Scientist: The target is a SWIM-type domain-containing protein from a Nitrososphaeria archaeon.

Target sequence: MRMEERLRIKLIVDRNAVKRHIFLPSNIEVWTVVGDECDYLVNEKPLFCTCKDFYYLCLIKKRKRMCYHLKALSLAKRKGKYTTYYFNDEELNLFIKLIFSNLK

Starting nanobody: QVKLQQSGGGLVQPGGSLRLSCAASESISDSDPAGWYRQAPGNQRELVATILAYDLKMYADSVKGRFTISRDNAKNTVYLQMNNLEPGDTAVYYCNLRLGGGGPRPDQYWGQGTQVTVSS

Structure prediction before any mutation:
Amino acid sequence: MRMEERLRIKLIVDRNAVKRHIFLPSNIEVWTVVGDECDYLVNEKPLFCTCKDFYYLCLIKKRKRMCYHLKALSLAKRKGKYTTYYFNDEELNLFIKLIFSNLK
Amino acid sequence: QVKLQQSGGGLVQPGGSLRLSCAASESISDSDPAGWYRQAPGNQRELVATILAYDLKMYADSVKGRFTISRDNAKNTVYLQMNNLEPGDTAVYYCNLRLGGGGPRPDQYWGQGTQVTVSS
């Protein structure tokens, strides 16, 4: 991993940009990474990120397995460096719609 | 036990405005999600608006552009400003507040309900 990418991943985690969202009572768990222009939906299983890098380089071109947002998610979870927010299940669809509508 | 006291409902003509208030008996903070739900007779309760922990506001499509959720933490109060009201907005409105006690699962509290009636 390049040194520049490593520092960017560390900065994301250190700035508390990884967010965990738990929807109750279902206990559905949704993770995001706060980006410069929007928030990205991220998931480890199945592996997924809504960023353009994941779409083009990981899914379409298959040049790498993970974008740096997914690497930041993994690091944040290992270190316990994230914030958890609680929602009602009724908010799930609006939350997902908002994330997708603000993608850059 | 936290109590939520609602006020501000009533009868209004189409096109009119109302502001609903929901005062909490304990301090609220920017990290405490709050929301407004409504239920008309014979219908399921539906989410109208929510304000989330990092000031993220979400609205049901039927009220977007007409309703605004806000809070004033100094007054421990959440508001719903309702403009350009329509007969379809007629319902009992409930506020919901999720207060953290420092734990991972905040307690949820509901207001008593406030009738809003939009009629000629």

Colleague: All structures and outcomes here are computed predictions, and none has been tested experimentally.

Scientist: Numbering sequentially along each chain, the first candidate combines L52->F and A53->Y in the binder's CDR2. True or false: they would boost affinity.

Colleague: The starting nanobody has no reliable pose, so the old contacts are unknown. True, predicted affinity rises greatly, making this the working design. Binder F52 rests against target F87, F95 and L98, while binder Y53 meets target K19, H21 and Y85, hydrogen-bonding to H21. The rings plausibly fill a hydrophobic patch and a more polar site, though neither replacement can be credited alone.

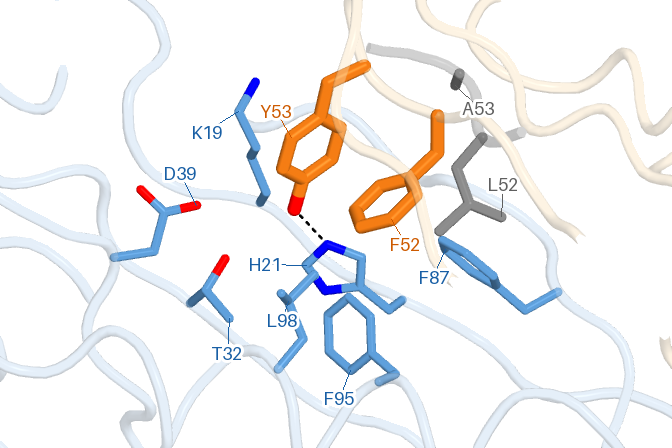
Binder L52->F and A53->Y, old side chains gray and new orange, with target residues including H21, F87 and F95 in blue. In every panel, a dashed line is a polar contact in that particular model; the text counts only contacts that most of the models share.

Scientist: Estimate whether L56->R, also in CDR2, improves, impairs or maintains binding.

Colleague: The leucine has no consistent target contact. The replacement is predicted to impair binding severely. Arginine forms a salt bridge with target D39, touches C38 and hydrogen-bonds to the E37 backbone, but the binder shifts, and its framework Y37 loses target N88 and E90. In this setting, the losses seem to outweigh the gains.

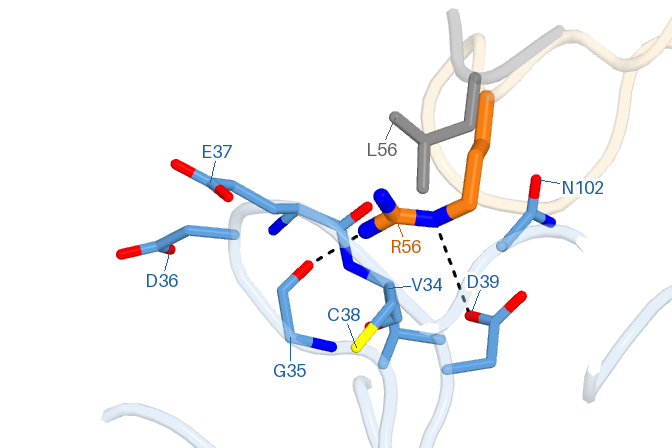
Binder L56->R near target E37, C38 and D39, with the old binder overlaid on the new pose.

Scientist: Does Y53->W give better affinity than the working design has?

Colleague: The tyrosine sits against target K19, H21 and Y85. No, predicted affinity is far poorer. No dependable pose emerges, so the reason is a guess: tryptophan may be too bulky, and it lacks the hydroxyl that could bond to target H21.

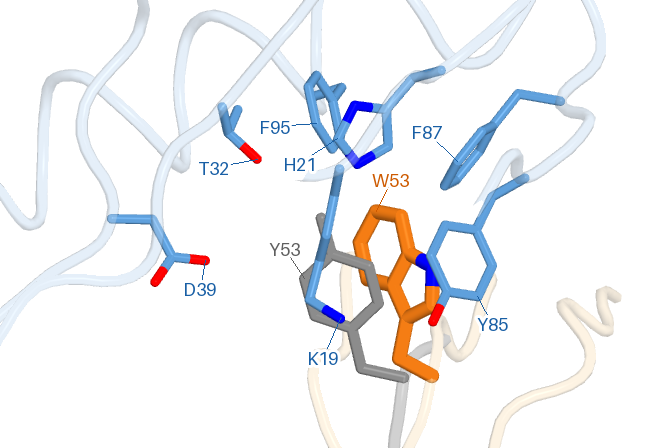
Binder Y53->W overlaid on the earlier pose, near target K19, H21 and Y85.

Scientist: If the P33->W variant were made in CDR1, would it lose grip?

Colleague: The proline lies against target Y85 and F87. Yes, its modelled grip loosens sharply. Tryptophan keeps only F87, and binder Y53, N96 and R98 lose contacts with target K19, N88 and Y86, respectively. The large ring probably crowds a closely fitting surface.

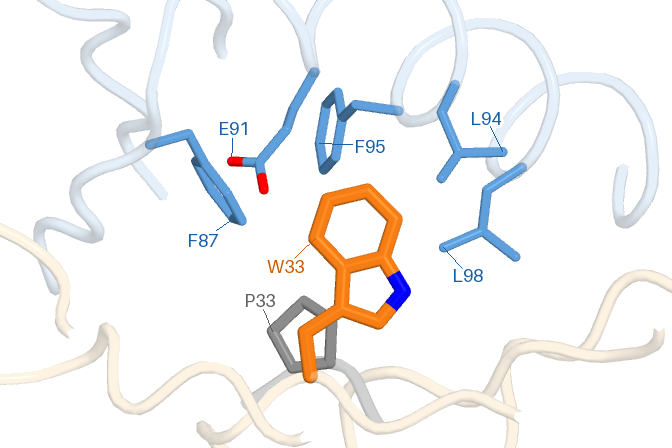
Binder P33->W near target F87, E91 and F95, with the old binder overlaid on the new pose.

Scientist: Compare R98->D in CDR3 with the working design: which binds more tightly?

Colleague: The arginine touches target Y86 and makes a salt bridge with target E91. The working design is predicted to bind far more tightly. The variant cannot be placed reliably, perhaps because aspartate turns attraction to that glutamate into repulsion.

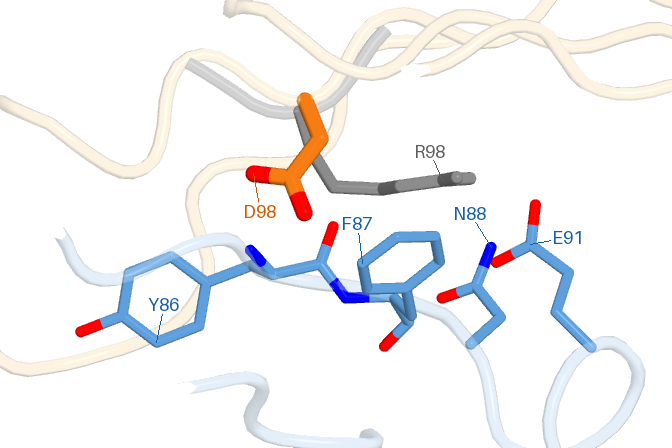
Binder R98->D overlaid on the earlier pose, near target Y86, N88 and E91.

Scientist: What's the binding outcome of G101->T in CDR3?

Colleague: The glycine only grazes target T83 and T84. No meaningful shift is predicted, so the glycine stays. Threonine finds no lasting contact, suggesting that this position contributes little.

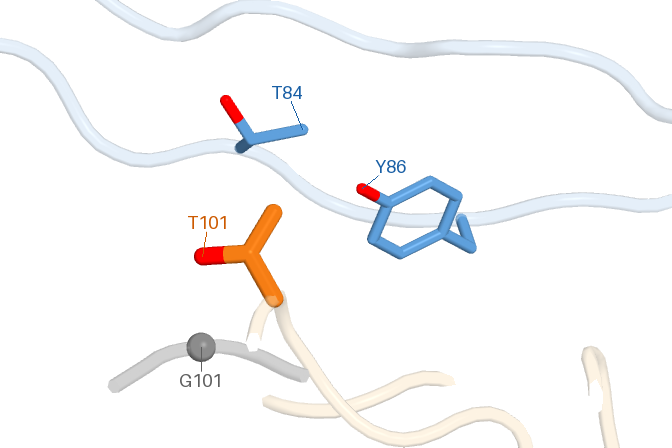
Binder G101->T with target T84 and Y86, the old binder overlaid on the new pose.

Scientist: True or false: T50->K in CDR2 would boost affinity.

Colleague: The threonine touches and hydrogen-bonds to target E91. False; computed affinity drops steeply. Lysine gains a salt bridge to E91 and touches target F87, but binder P33 loses F87 and binder L47 loses target E90. Accommodating the long side chain apparently costs more than the charge pair returns.

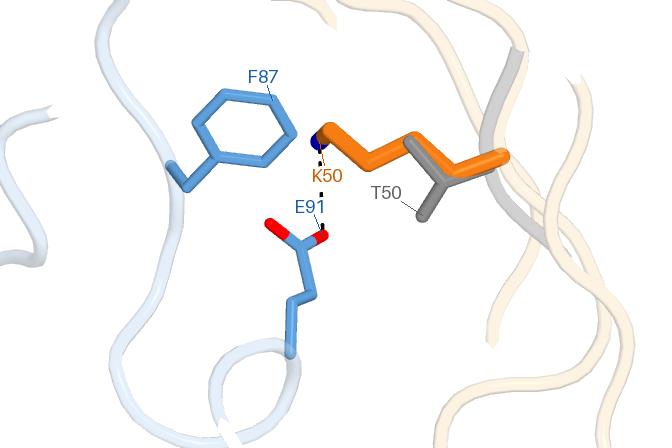
Binder T50->K beside target F87 and E91.

Scientist: Estimate whether S31->L in CDR1 improves, impairs or maintains binding.

Colleague: The serine contacts target Y85. Binding is expected to be badly impaired. Without a trustworthy pose, contacts cannot explain it, though leucine may be too large or too greasy here.

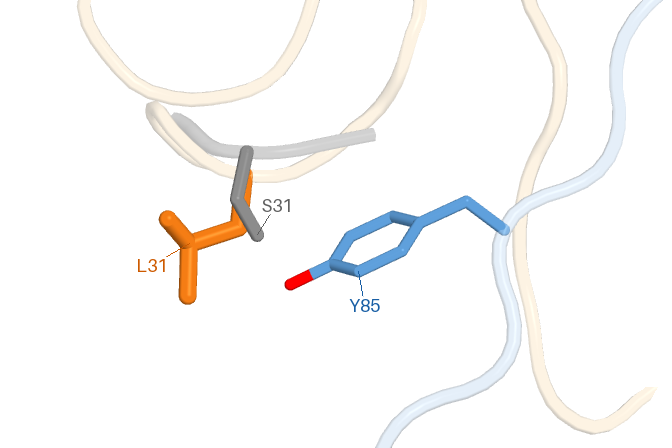
Binder S31->L overlaid on the earlier pose, beside target Y85.

Scientist: Does R98->N give better affinity than the working design has?

Colleague: It removes the arginine that touches target Y86 and pairs with E91. Yes, predicted affinity is better, and the working design takes it on. Asparagine still touches target Y86 and hydrogen-bonds to its backbone and to target N88. Binder Y37 also settles against N88, and binder Q108 against target L24. A short, neutral amide seems to suit this strand better than either charged residue.

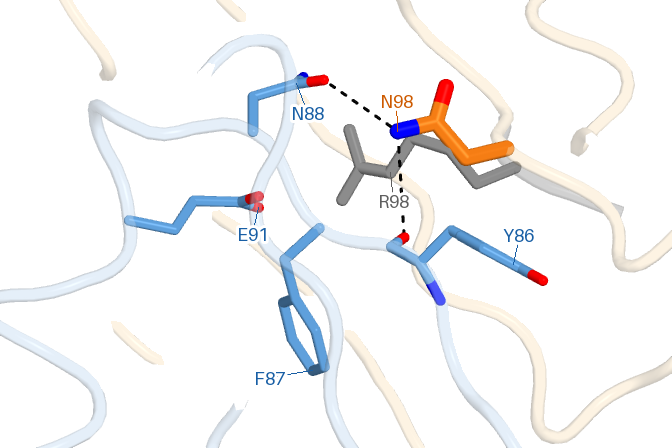
Binder R98->N beside target Y86, N88 and E91.

Scientist: If P33->V and the CDR3 replacement P106->G were made together, would the binder lose grip?

Colleague: Binder P33 touches target Y85 and F87, and binder P106 touches target L24 and Y86. Yes, its predicted grip loosens greatly. Valine keeps only Y85, glycine holds no stable contact, and the pose moves, separating binder Y37 from target N88 and E90. Removing both prolines may slacken the loops, but the blame cannot be apportioned.

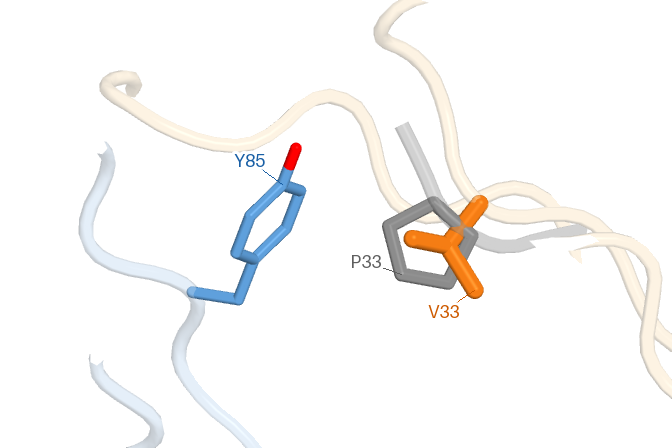
Binder P33->V beside target Y85, with the old binder overlaid on the new pose.

Scientist: Compare D32->S in CDR1 with the working design: which binds more tightly?

Colleague: The aspartate just brushes target Y85. The working design binds more tightly in the predictions. Serine brushes Y85 too, but binder N98 loses its backbone bond to target Y86, and binder Q108 leaves target L24. The local contacts don't explain this; the aspartate may support the loop's shape.

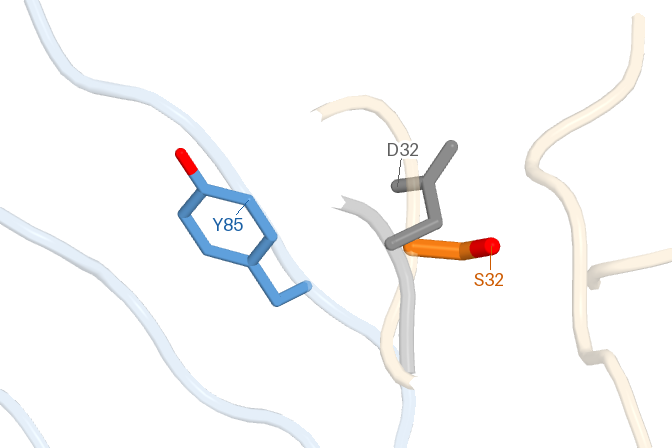
Binder D32->S beside target Y85.

Scientist: What's the binding outcome of Y53->L?

Colleague: The tyrosine lies against target K19 and Y85 and hydrogen-bonds to H21. A large reduction is predicted, with no credible pose. Leucine offers neither a flat ring nor a polar tip, so hydrophobicity alone appears insufficient.

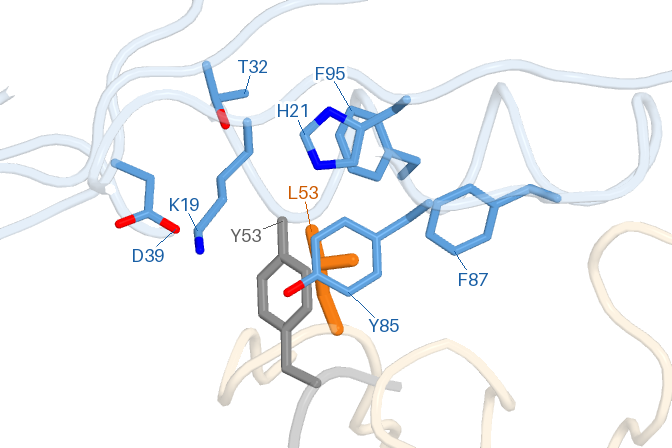
Binder Y53->L with target K19, H21 and Y85.

Scientist: True or false: L56->R would boost affinity in the current working design.

Colleague: The leucine still has no regular target partner. True, predicted affinity rises, and the replacement is carried forward. Arginine again pairs with target D39, and binder Y54 gains target V34, but now the pose holds. The only sequence difference from the earlier attempt is binder N98, whose hydrogen bonds may anchor the nanobody while the salt bridge forms.

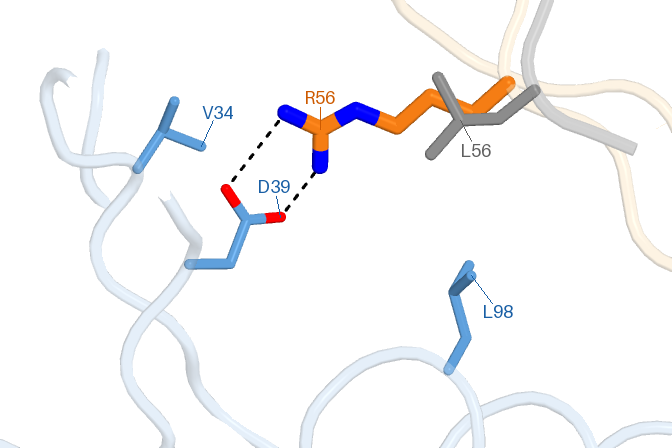
Binder L56->R with target V34, D39 and L98.

Scientist: Estimate whether Y53->H improves, impairs or maintains binding.

Colleague: The tyrosine contacts target K19, H21 and Y85, with a hydrogen bond to H21. Modelled binding is strongly impaired. Histidine keeps all of these and adds target V34, yet the pose changes: binder S31 gains hydrogen bonds, while binder P33 loses target F87 and binder Y37 loses target N88. The shorter side chain may reach its partners only by pulling the binder out of position.

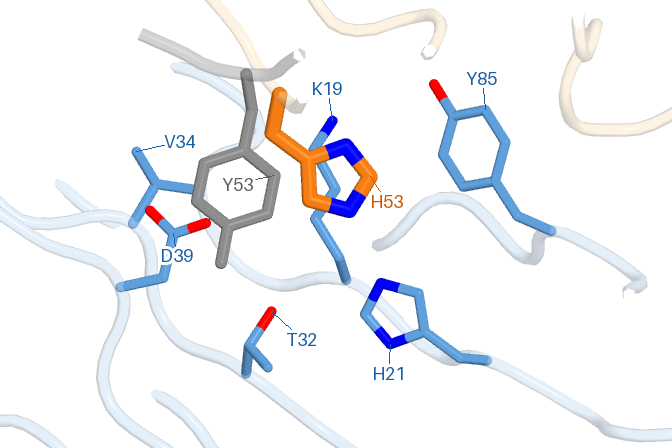
Binder Y53->H near target K19, H21, V34 and Y85, with the old binder overlaid on the new pose.

Scientist: Does P33->T give better affinity than the working design has?

Colleague: The proline rests on target Y85 and F87. No, predicted affinity is about equal, so the proline stays. Threonine keeps F87 and hydrogen-bonds to the target's Y86 backbone. Binder Y54 and G101 gain hydrogen bonds, while binder Q108 loses target L24. A compact polar residue can apparently trade packing for hydrogen bonding here.

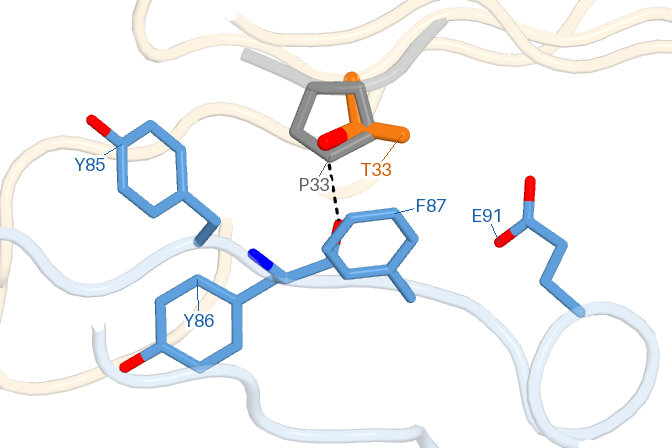
Binder P33->T beside target Y85, Y86 and F87.

Scientist: If the T50->D variant were made, would it lose grip?

Colleague: The threonine hydrogen-bonds to target E91. Yes, its grip is expected to loosen. Aspartate puts a negative charge beside that glutamate, and binder P33, Y37 and Q108 lose packing against target Y85, N88 and L24, respectively. Repulsion is the likely cause.

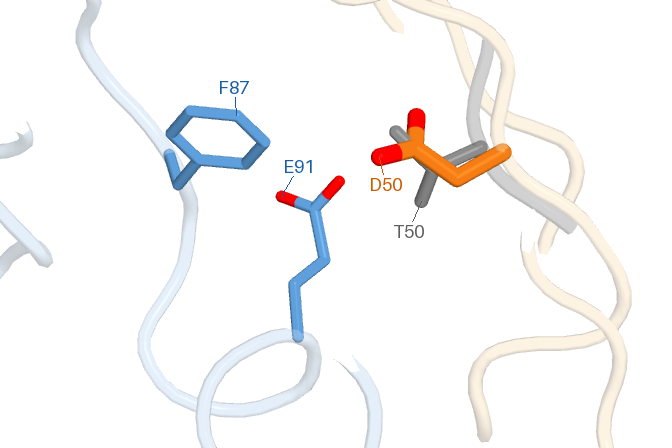
Binder T50->D beside target F87 and E91.

Scientist: Which design comes out best overall?

Colleague: The one carrying L52->F, A53->Y, L56->R and R98->N. It has a confidently modelled interface and is predicted to bind far better than the start.

Its sequence: QVKLQQSGGGLVQPGGSLRLSCAASESISDSDPAGWYRQAPGNQRELVATIFYYDRKMYADSVKGRFTISRDNAKNTVYLQMNNLEPGDTAVYYCNLNLGGGGPRPDQYWGQGTQVTVSS

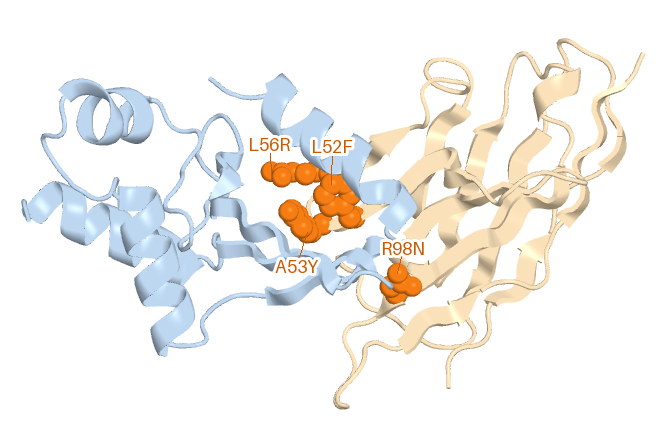
The whole final complex, target pale blue and binder pale orange, with side chains that differ from the start as orange spheres.

Scientist: What does this target want from a binder?

Colleague: The predictions favor hydrophobic cover for target F87, F95 and L98, supplied by binder F52 and M58. Next to that, they favor tyrosine at binder 53 against target K19, H21 and Y85, where tryptophan, leucine and histidine all fare much worse.

Around target Y86, N88 and E91, they favor neutral hydrogen-bonding residues: binder N98 and T50, supported by Y37, N96 and Q108. Complementary charges lie around this core, with binder R45 meeting target E90, binder D61 meeting target K97, and binder R56 meeting target D39, the last helping only once binder N98 is present.

They also favor a compact proline or threonine at binder 33, and keeping binder D32. On the binder, they argue against bulk at 31 or 33, either charge at 50, aspartate at 98, and replacing the prolines at 33 and 106 together. New contacts tend to help predicted binding only when the rest of the interface stays in place.